# Editing a nanobody against the UPF0102 protein A2218_11480

The target is the UPF0102 protein A2218_11480 from an unclassified member of the Elusimicrobiota, or possibly one domain of it. The binding site spans a helix, nearby loops and the C-terminal tail.

Target sequence: MSSSDLGRLAEDKAAEYLKTLGYKILDLRWGCPLGELDIVASEGGTMVFVEVRSRSSSSYGFPSETVTKKKQAKVIKAALSYLKAKNLKPEELRFDVIGFTGGAGEPEHIINAFEAGGYTF

Starting nanobody (VHH): QVQLVEYGGGSVQAGGYLRLSCVASGSTSNLVIMGWYRQAPGKERELVASIIFDWLTNYADSVKGRFTISRDNAKNTVYLQMNSLKPEDTAVYYCAATDLYELDVKYWGQGTQVTVSS

A model of the two together, with the target as the first chain:
Amino acid sequence: MSSSDLGRLAEDKAAEYLKTLGYKILDLRWGCPLGELDIVASEGGTMVFVEVRSRSSSSYGFPSETVTKKKQAKVIKAALSYLKAKNLKPEELRFDVIGFTGGAGEPEHIINAFEAGGYTF
Amino acid sequence: QVQLVEYGGGSVQAGGYLRLSCVASGSTSNLVIMGWYRQAPGKERELVASIIFDWLTNYADSVKGRFTISRDNAKNTVYLQMNSLKPEDTAVYYCAATDLYELDVKYWGQGTQVTVSS
Repeated sequence: MSSSDLGRLAEDKAAEYLKTLGYKILDLRWGCPLGELDIVASEGGTMVFVEVRSRSSSSYGFPSETVTKKKQAKVIKAALSYLKAKNLKPEELRFDVIGFTGGAGEPEHIINAFEAGGYTF
Repeated sequence: QVQLVEYGGGSVQAGGYLRLSCVASGSTSNLVIMGWYRQAPGKERELVASIIFDWLTNYADSVKGRFTISRDNAKNTVYLQMNSLKPEDTAVYYCAATDLYELDVKYWGQGTQVTVSS
């Protein structure tokens, strides 16, 4: 199974997980020239952009919570482009990370893993 | 190309207020994030407040509850209302802008002096 197939499966699993928590899924794999959004969801009045990470069964020790500043920038730019394209003004934005590690099946969900405002300056 | 020009600096007594404005001109359609930095003598430039589009705001802890950032897209102008000013707010205040394509601040204003005397 290719790495792109694994990533798509992880995104689909993450979306289903979020639905079980009561999130409304708004978009999957939304792209623009500035970047890509894995999952766009809402929880109450908060728009939630979810970055999905899947790791092989390797124990490389990558912090599952850590998204590089460059990747954060791309996700933030894509999120702002999404809001502009959809003409949305949510009261709050949130950036989450969902990671799948090993064969347990339960994802690791990091709520508010990084912030838009603090990044740009 | 974008040019930022600050207005509204000056001298006030502690406890006073000032309102800064920053007028953007040129190719402003992609200015998604705008904000204010300040630099006191002998210190590094620090973020004071930022605004994404015209509603999503962020503030430095030291100014929360005292300063308010706002933006009027029709006038291409961003404002900083500074209330309950303290001597520690004394600095040169710079308008800053980031377009959708850049990671760092792309455009800077010339700066405006704010002096708060005790």

Both chains are numbered sequentially, with no antibody numbering scheme. All structures and binding outcomes here are computed, not measured. Each candidate is made from the current lead, initially the starting nanobody, and compared with it.

## S50R

What happens when arginine replaces the binder's Ser50, a CDR2 residue resting against the target's Phe121?

Predicted binding stays about level, and the edit is dropped. Arg50 hydrogen-bonds to the backbone of target Gly117 and Gly118, and binder Trp55 meets target Leu88. The new bonds may only repay the lost Phe121 contact and the cost of shedding water.

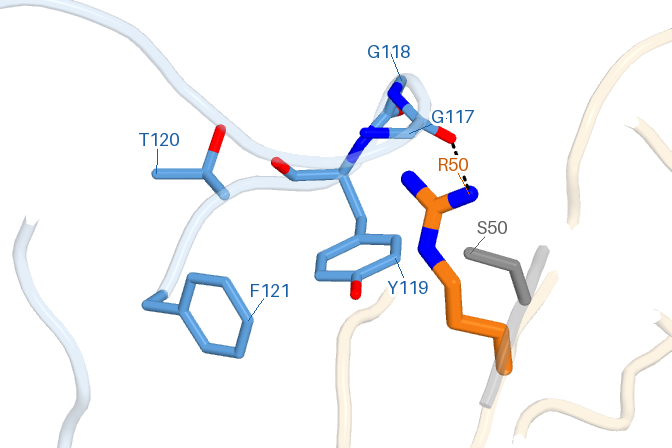
S50R near target Gly117 through Phe121, with the old side chain gray, the new one orange and target residues blue. Throughout, dashed lines are the polar contacts of just the one model drawn; a bond that most other predictions lack is treated as absent in the text.

## N30Y

In CDR1, the binder's Asn30 just grazes the target's Lys84. How does tyrosine fare here?

There is no clear predicted gain or loss, so Asn30 stays. Tyr30 finds no lasting partner, although binder Trp55 again reaches target Leu88. Probably the old contact is too slight to be missed.

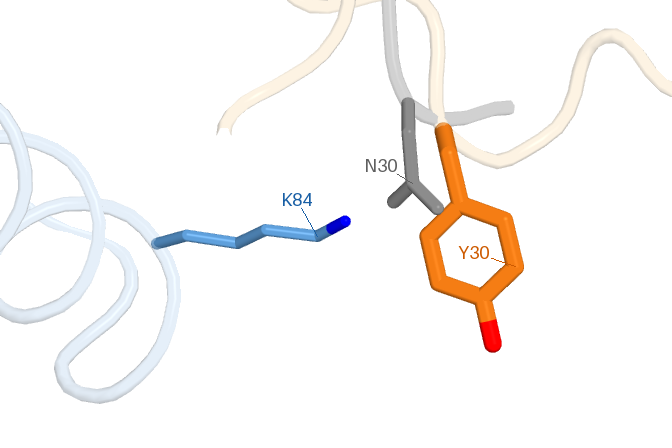
N30Y beside target Lys84.

## F53N

The binder's Phe53, in CDR2, lies against the target's Leu80. What does asparagine do in its place?

It is predicted to destabilize the complex and is rejected. The candidate has no reliably modelled binding position, but a small polar amide is probably a poor substitute for a broad ring covering leucine.

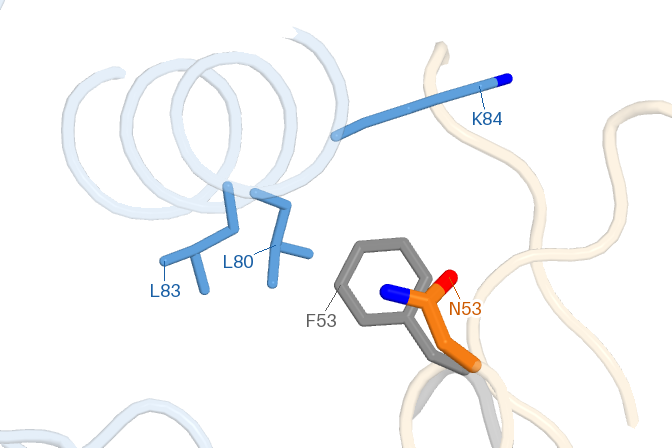
F53N with target Leu80, Leu83 and Lys84.

## M34F

What comes of putting phenylalanine at the binder's Met34, a CDR1 residue that only brushes the target's Phe121?

The prediction hardly moves, and the edit is left behind. Phe34 makes the same faint contact, suggesting that this side chain lies largely outside the interface.

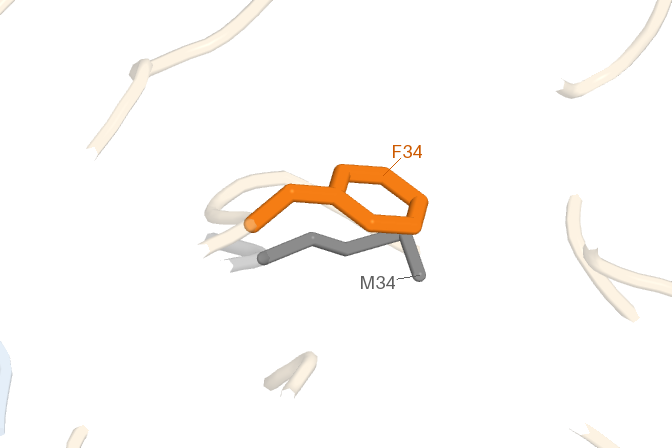
M34F, with no target residue close enough to be drawn.

## S29P, I52F and E102G

The binder's Ser29 (CDR1) and Glu102 (CDR3) skim target Lys84 and Lys77, respectively, while its Ile52 (CDR2) contacts target Leu80. What follows when they become proline, glycine and phenylalanine?

The result is a predicted loss, with no dependable pose, and none is kept. Proline restricts a backbone, glycine loosens one, and phenylalanine could crowd Leu80, but these possible causes cannot be separated.

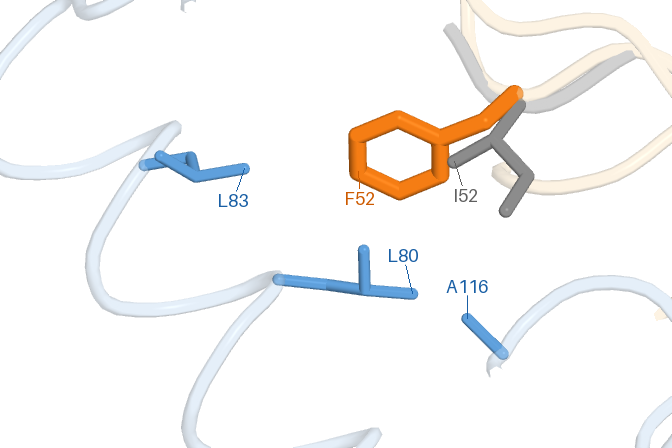
I52F in superimposed designs, with target Leu80, Leu83 and Ala116.

## S50I

How does isoleucine compare with the binder's Ser50 next to the target's Phe121?

It brings a predicted gain, and this candidate becomes the current lead. Ile50 itself only grazes target Tyr119 and Thr120, so its own contacts explain little.

Elsewhere, binder Asn58 hydrogen-bonds to the backbone of target Gly117. The backbones of binder Asp99 and Glu102 bond to target Lys77, replacing that of Tyr101, and binder Leu103 leaves target Tyr119. The branched nonpolar side chain may help by shifting how the nanobody sits.

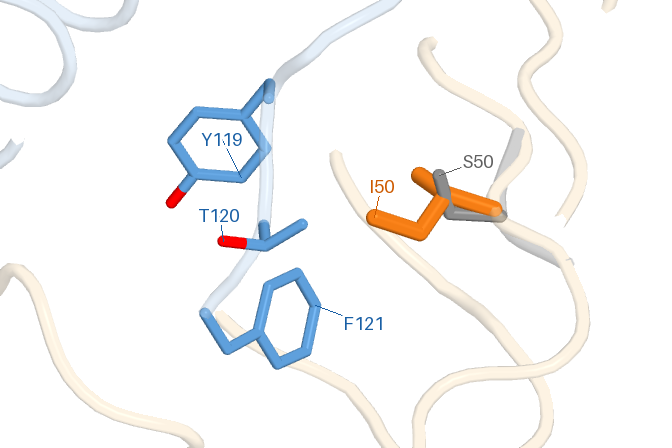
S50I in superimposed designs, with target Tyr119, Thr120 and Phe121.

## T98D

The binder's Thr98, in CDR3, sits against the target's Phe121. What is the effect of an aspartate here?

The predicted gain is large, and T98D joins the current lead. Asp98 forms a salt bridge with target Lys77 and a hydrogen bond with Tyr119, while nestling against Tyr119 and Phe121. A short acid likely suits this spot because it finds both an opposite charge and a hydrogen-bond donor.

The backbone of binder Ser29 also bonds to target Lys84, and binder Ile52 and Leu100 reach target Ala116 and Lys77, respectively. Binder Val105 loses contact with target Phe121.

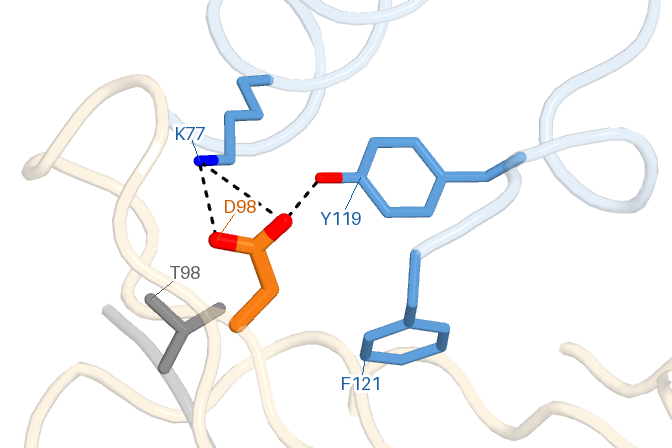
T98D with target Lys77, Tyr119 and Phe121.

## L103N

In the current lead, the binder's Leu103 in CDR3 leans on the target's Lys74. What does asparagine change?

Predicted binding is essentially unchanged, and the lead stands. Asn103 lightly touches target Leu34, which binder Leu100 and Tyr101 now contact too. However, Tyr101 leaves target Pro33 and Ser81, and binder Ser29 loses its bond to target Lys84. These changes may roughly cancel.

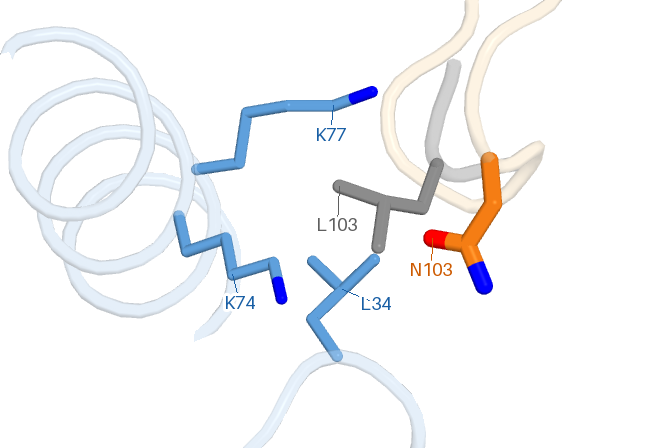
L103N with target Leu34, Lys74 and Lys77.

## A97D, L100F and D104A

In the binder's CDR3, Ala97 grazes target Phe121, Leu100 lies across target Lys77, Leu80 and Ser81, and Asp104 has no steady partner. How do aspartate, phenylalanine and alanine fare in their respective places?

Together they are predicted to destabilize the complex greatly, and all are discarded. No trustworthy pose emerges. A charge near Phe121 or a bulky ring against the helix could be responsible, but neither is tested alone.

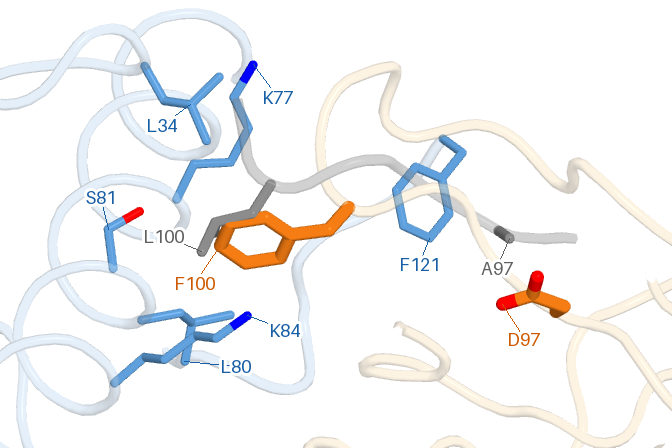
L100F and A97D with target Leu34, Lys77, Leu80, Ser81, Lys84 and Phe121.

## L100I

What if the binder's Leu100, touching target Lys77, Leu80 and Ser81, becomes its isomer isoleucine?

The prediction is about the same, so leucine remains. Ile100 keeps Leu80 and Ser81 but lets go of Lys77. A similarly sized nonpolar side chain apparently covers enough of the helix.

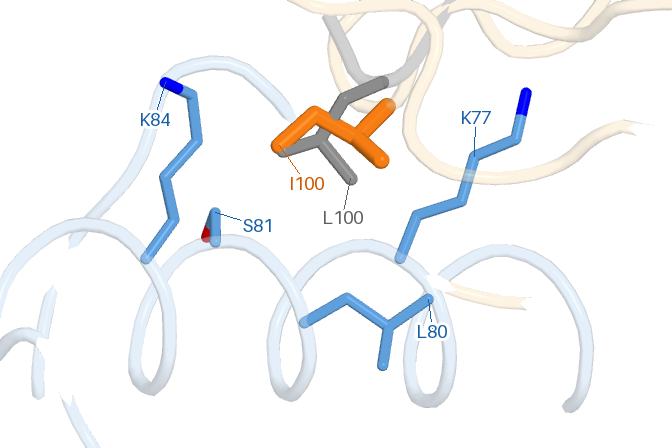
L100I with target Lys77, Leu80, Ser81 and Lys84.

## L56I, Y101I and L103N

The binder's Leu56 (CDR2) contacts target Ala116, its Tyr101 (CDR3) target Pro33 and Ser81, and its Leu103 target Lys74. What results from isoleucine at the first two positions and asparagine at the third?

The combination is predicted to stabilize the complex, and all three enter the current lead. Ile56 rests on target Leu93, while Ile101 only brushes target Leu34. Asn103 lies against Leu34 and hydrogen-bonds to its backbone, and binder Leu100 trades target Ser81 for Leu34.

CDR3 may now fit that loop better. Still, L103N alone makes no clear difference, and no single edit can take the credit.

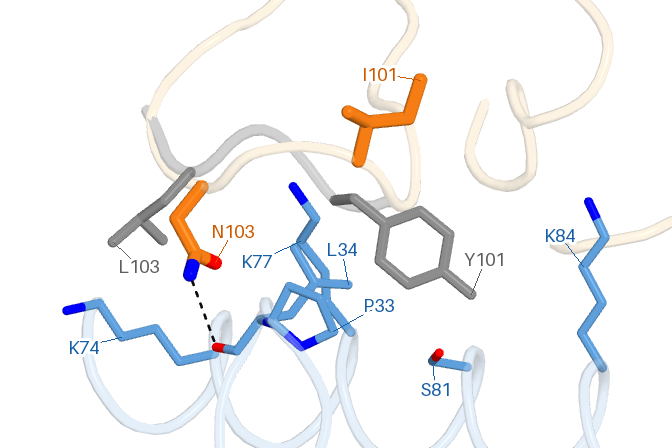
L103N and Y101I with target Pro33, Leu34, Lys74, Lys77, Ser81 and Lys84.

## F53L

The binder's Phe53 now covers both Leu80 and Leu83 of the target. How does leucine compare?

It gives a predicted loss and is not adopted. Leu53 holds only Leu80. Binder Trp55 moves from target Lys89 to Glu91 and Glu92, and binder Ile56 reaches target Ala116. Nonpolar character alone seems insufficient without the ring's reach.

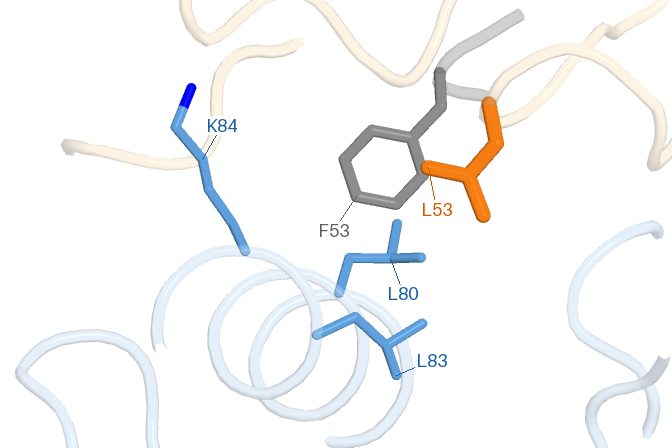
F53L with target Leu80, Leu83 and Lys84.

## M34F, I50Q and D54A

The binder's Ile50 now fits against target Gly117, Tyr119 and Phe121, while its Met34 and Asp54 (CDR2) skim target Phe121 and Lys89, respectively. What happens with phenylalanine at 34, glutamine at 50 and alanine at 54?

A large predicted loss follows, and the lead is retained. Gln50 exchanges the nonpolar contacts for a hydrogen bond to the backbone of target Tyr119. Phe34 and Ala54 have no lasting partners, and binder Leu100 loses target Lys77. Removing Ile50 is a plausible cause, especially as M34F is neutral in the starting design, but this candidate does not isolate it.

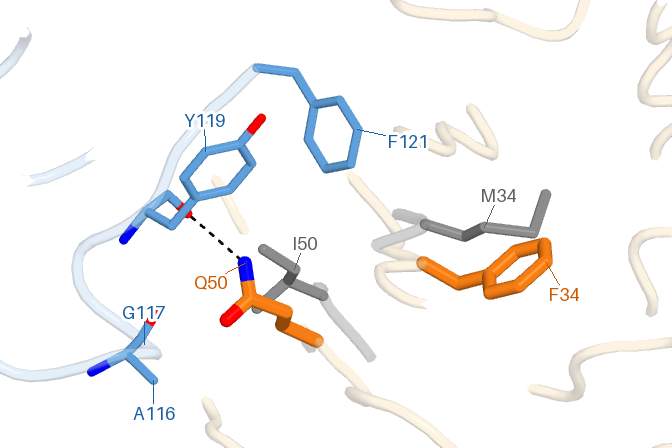
I50Q and M34F with target Ala116, Gly117, Tyr119 and Phe121.

## D98V

The binder's Asp98 pairs with target Lys77, hydrogen-bonds to Tyr119 and touches Phe121. What does valine do there?

It is predicted to destabilize the complex severely, so aspartate stays. The candidate cannot be placed on the target with confidence. Valine resembles the original threonine in shape, and both lack a charge, which suggests that the carboxylate is what matters.

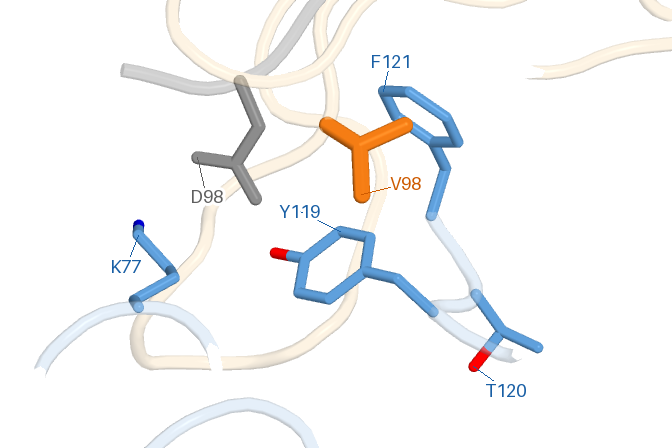
D98V in superimposed designs, with target Lys77, Tyr119, Thr120 and Phe121.

## F53V

How does valine fare in place of the binder's Phe53, over target Leu80 and Leu83?

The outcome is a predicted loss, and Phe53 is kept. Val53 scarcely reaches Leu80. Binder Ser29 loses its bond to target Lys84, while binder Ile56 gains target Ala116. Asparagine, leucine and valine all fall short here, pointing to a need for a large nonpolar surface.

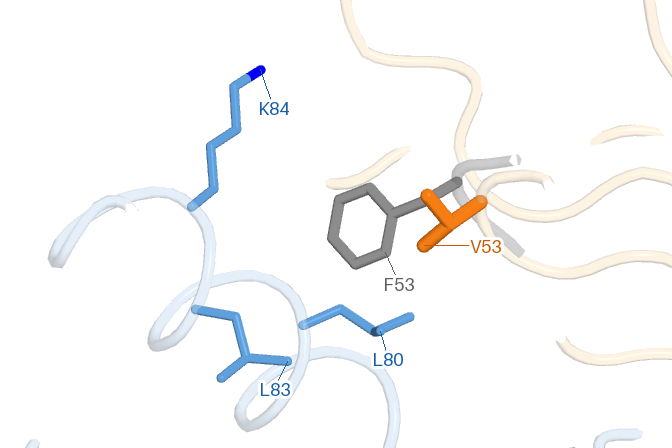
F53V with target Leu80, Leu83 and Lys84.

## A96M

The binder's Ala96, at the base of CDR3, sits against the target's Phe121. What is the effect of the longer methionine?

The predicted loss is large, and the edit is rejected. Met96 only grazes target Thr120. Binder Ile33 and Tyr37 both lose target Phe121, including Tyr37's hydrogen bond to its backbone. Methionine probably takes up room that the target's ring needs.

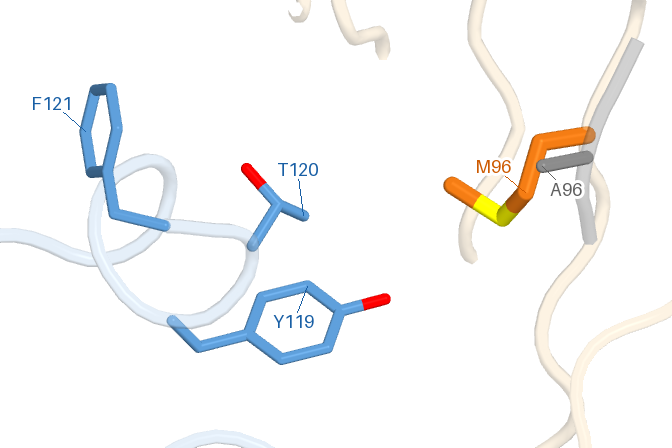
A96M with target Tyr119, Thr120 and Phe121.

## The resulting design

The best design overall carries S50I, L56I, T98D, Y101I and L103N. It shows a large predicted gain over the start, with a confidently modelled interface.

Final sequence: QVQLVEYGGGSVQAGGYLRLSCVASGSTSNLVIMGWYRQAPGKERELVAIIIFDWITNYADSVKGRFTISRDNAKNTVYLQMNSLKPEDTAVYYCAADDLIENDVKYWGQGTQVTVSS

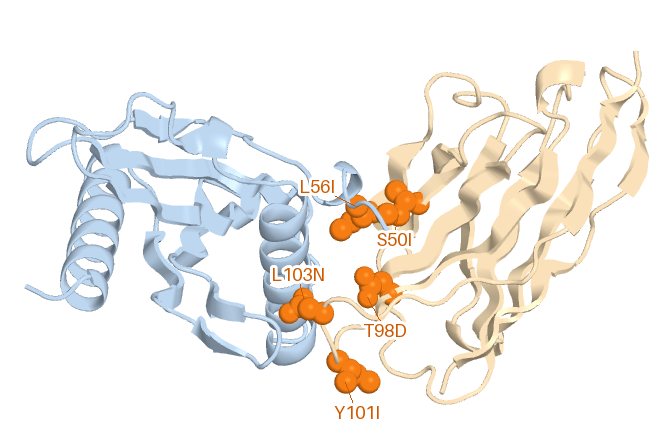
The whole final complex, with the target pale blue, the binder pale orange and side chains that differ from the start as orange spheres.

## What this target wants from a binder

The predictions favor an acid at binder position 98, where aspartate joins target Lys77 and Tyr119. They also favor room for the target's terminal Phe121, which is surrounded by binder Ile33, Tyr37, Ile50, Ala96, Asp98, Lys106 and Trp108. Alanine suits position 96, and nonpolar isoleucine suits position 50.

Along the target's helix, the models prefer phenylalanine at binder position 53 to span Leu80 and Leu83, and accept leucine or isoleucine at 100. Ile56, Ile101 and Asn103 are favored as a set, with contacts at target Leu93 and Leu34.

The predictions argue against shrinking position 53, putting a long side chain at 96 or removing the charge at 98. Larger side chains at the peripheral positions 30 and 34 bring no predicted benefit, and neither do arginine's added hydrogen bonds at 50.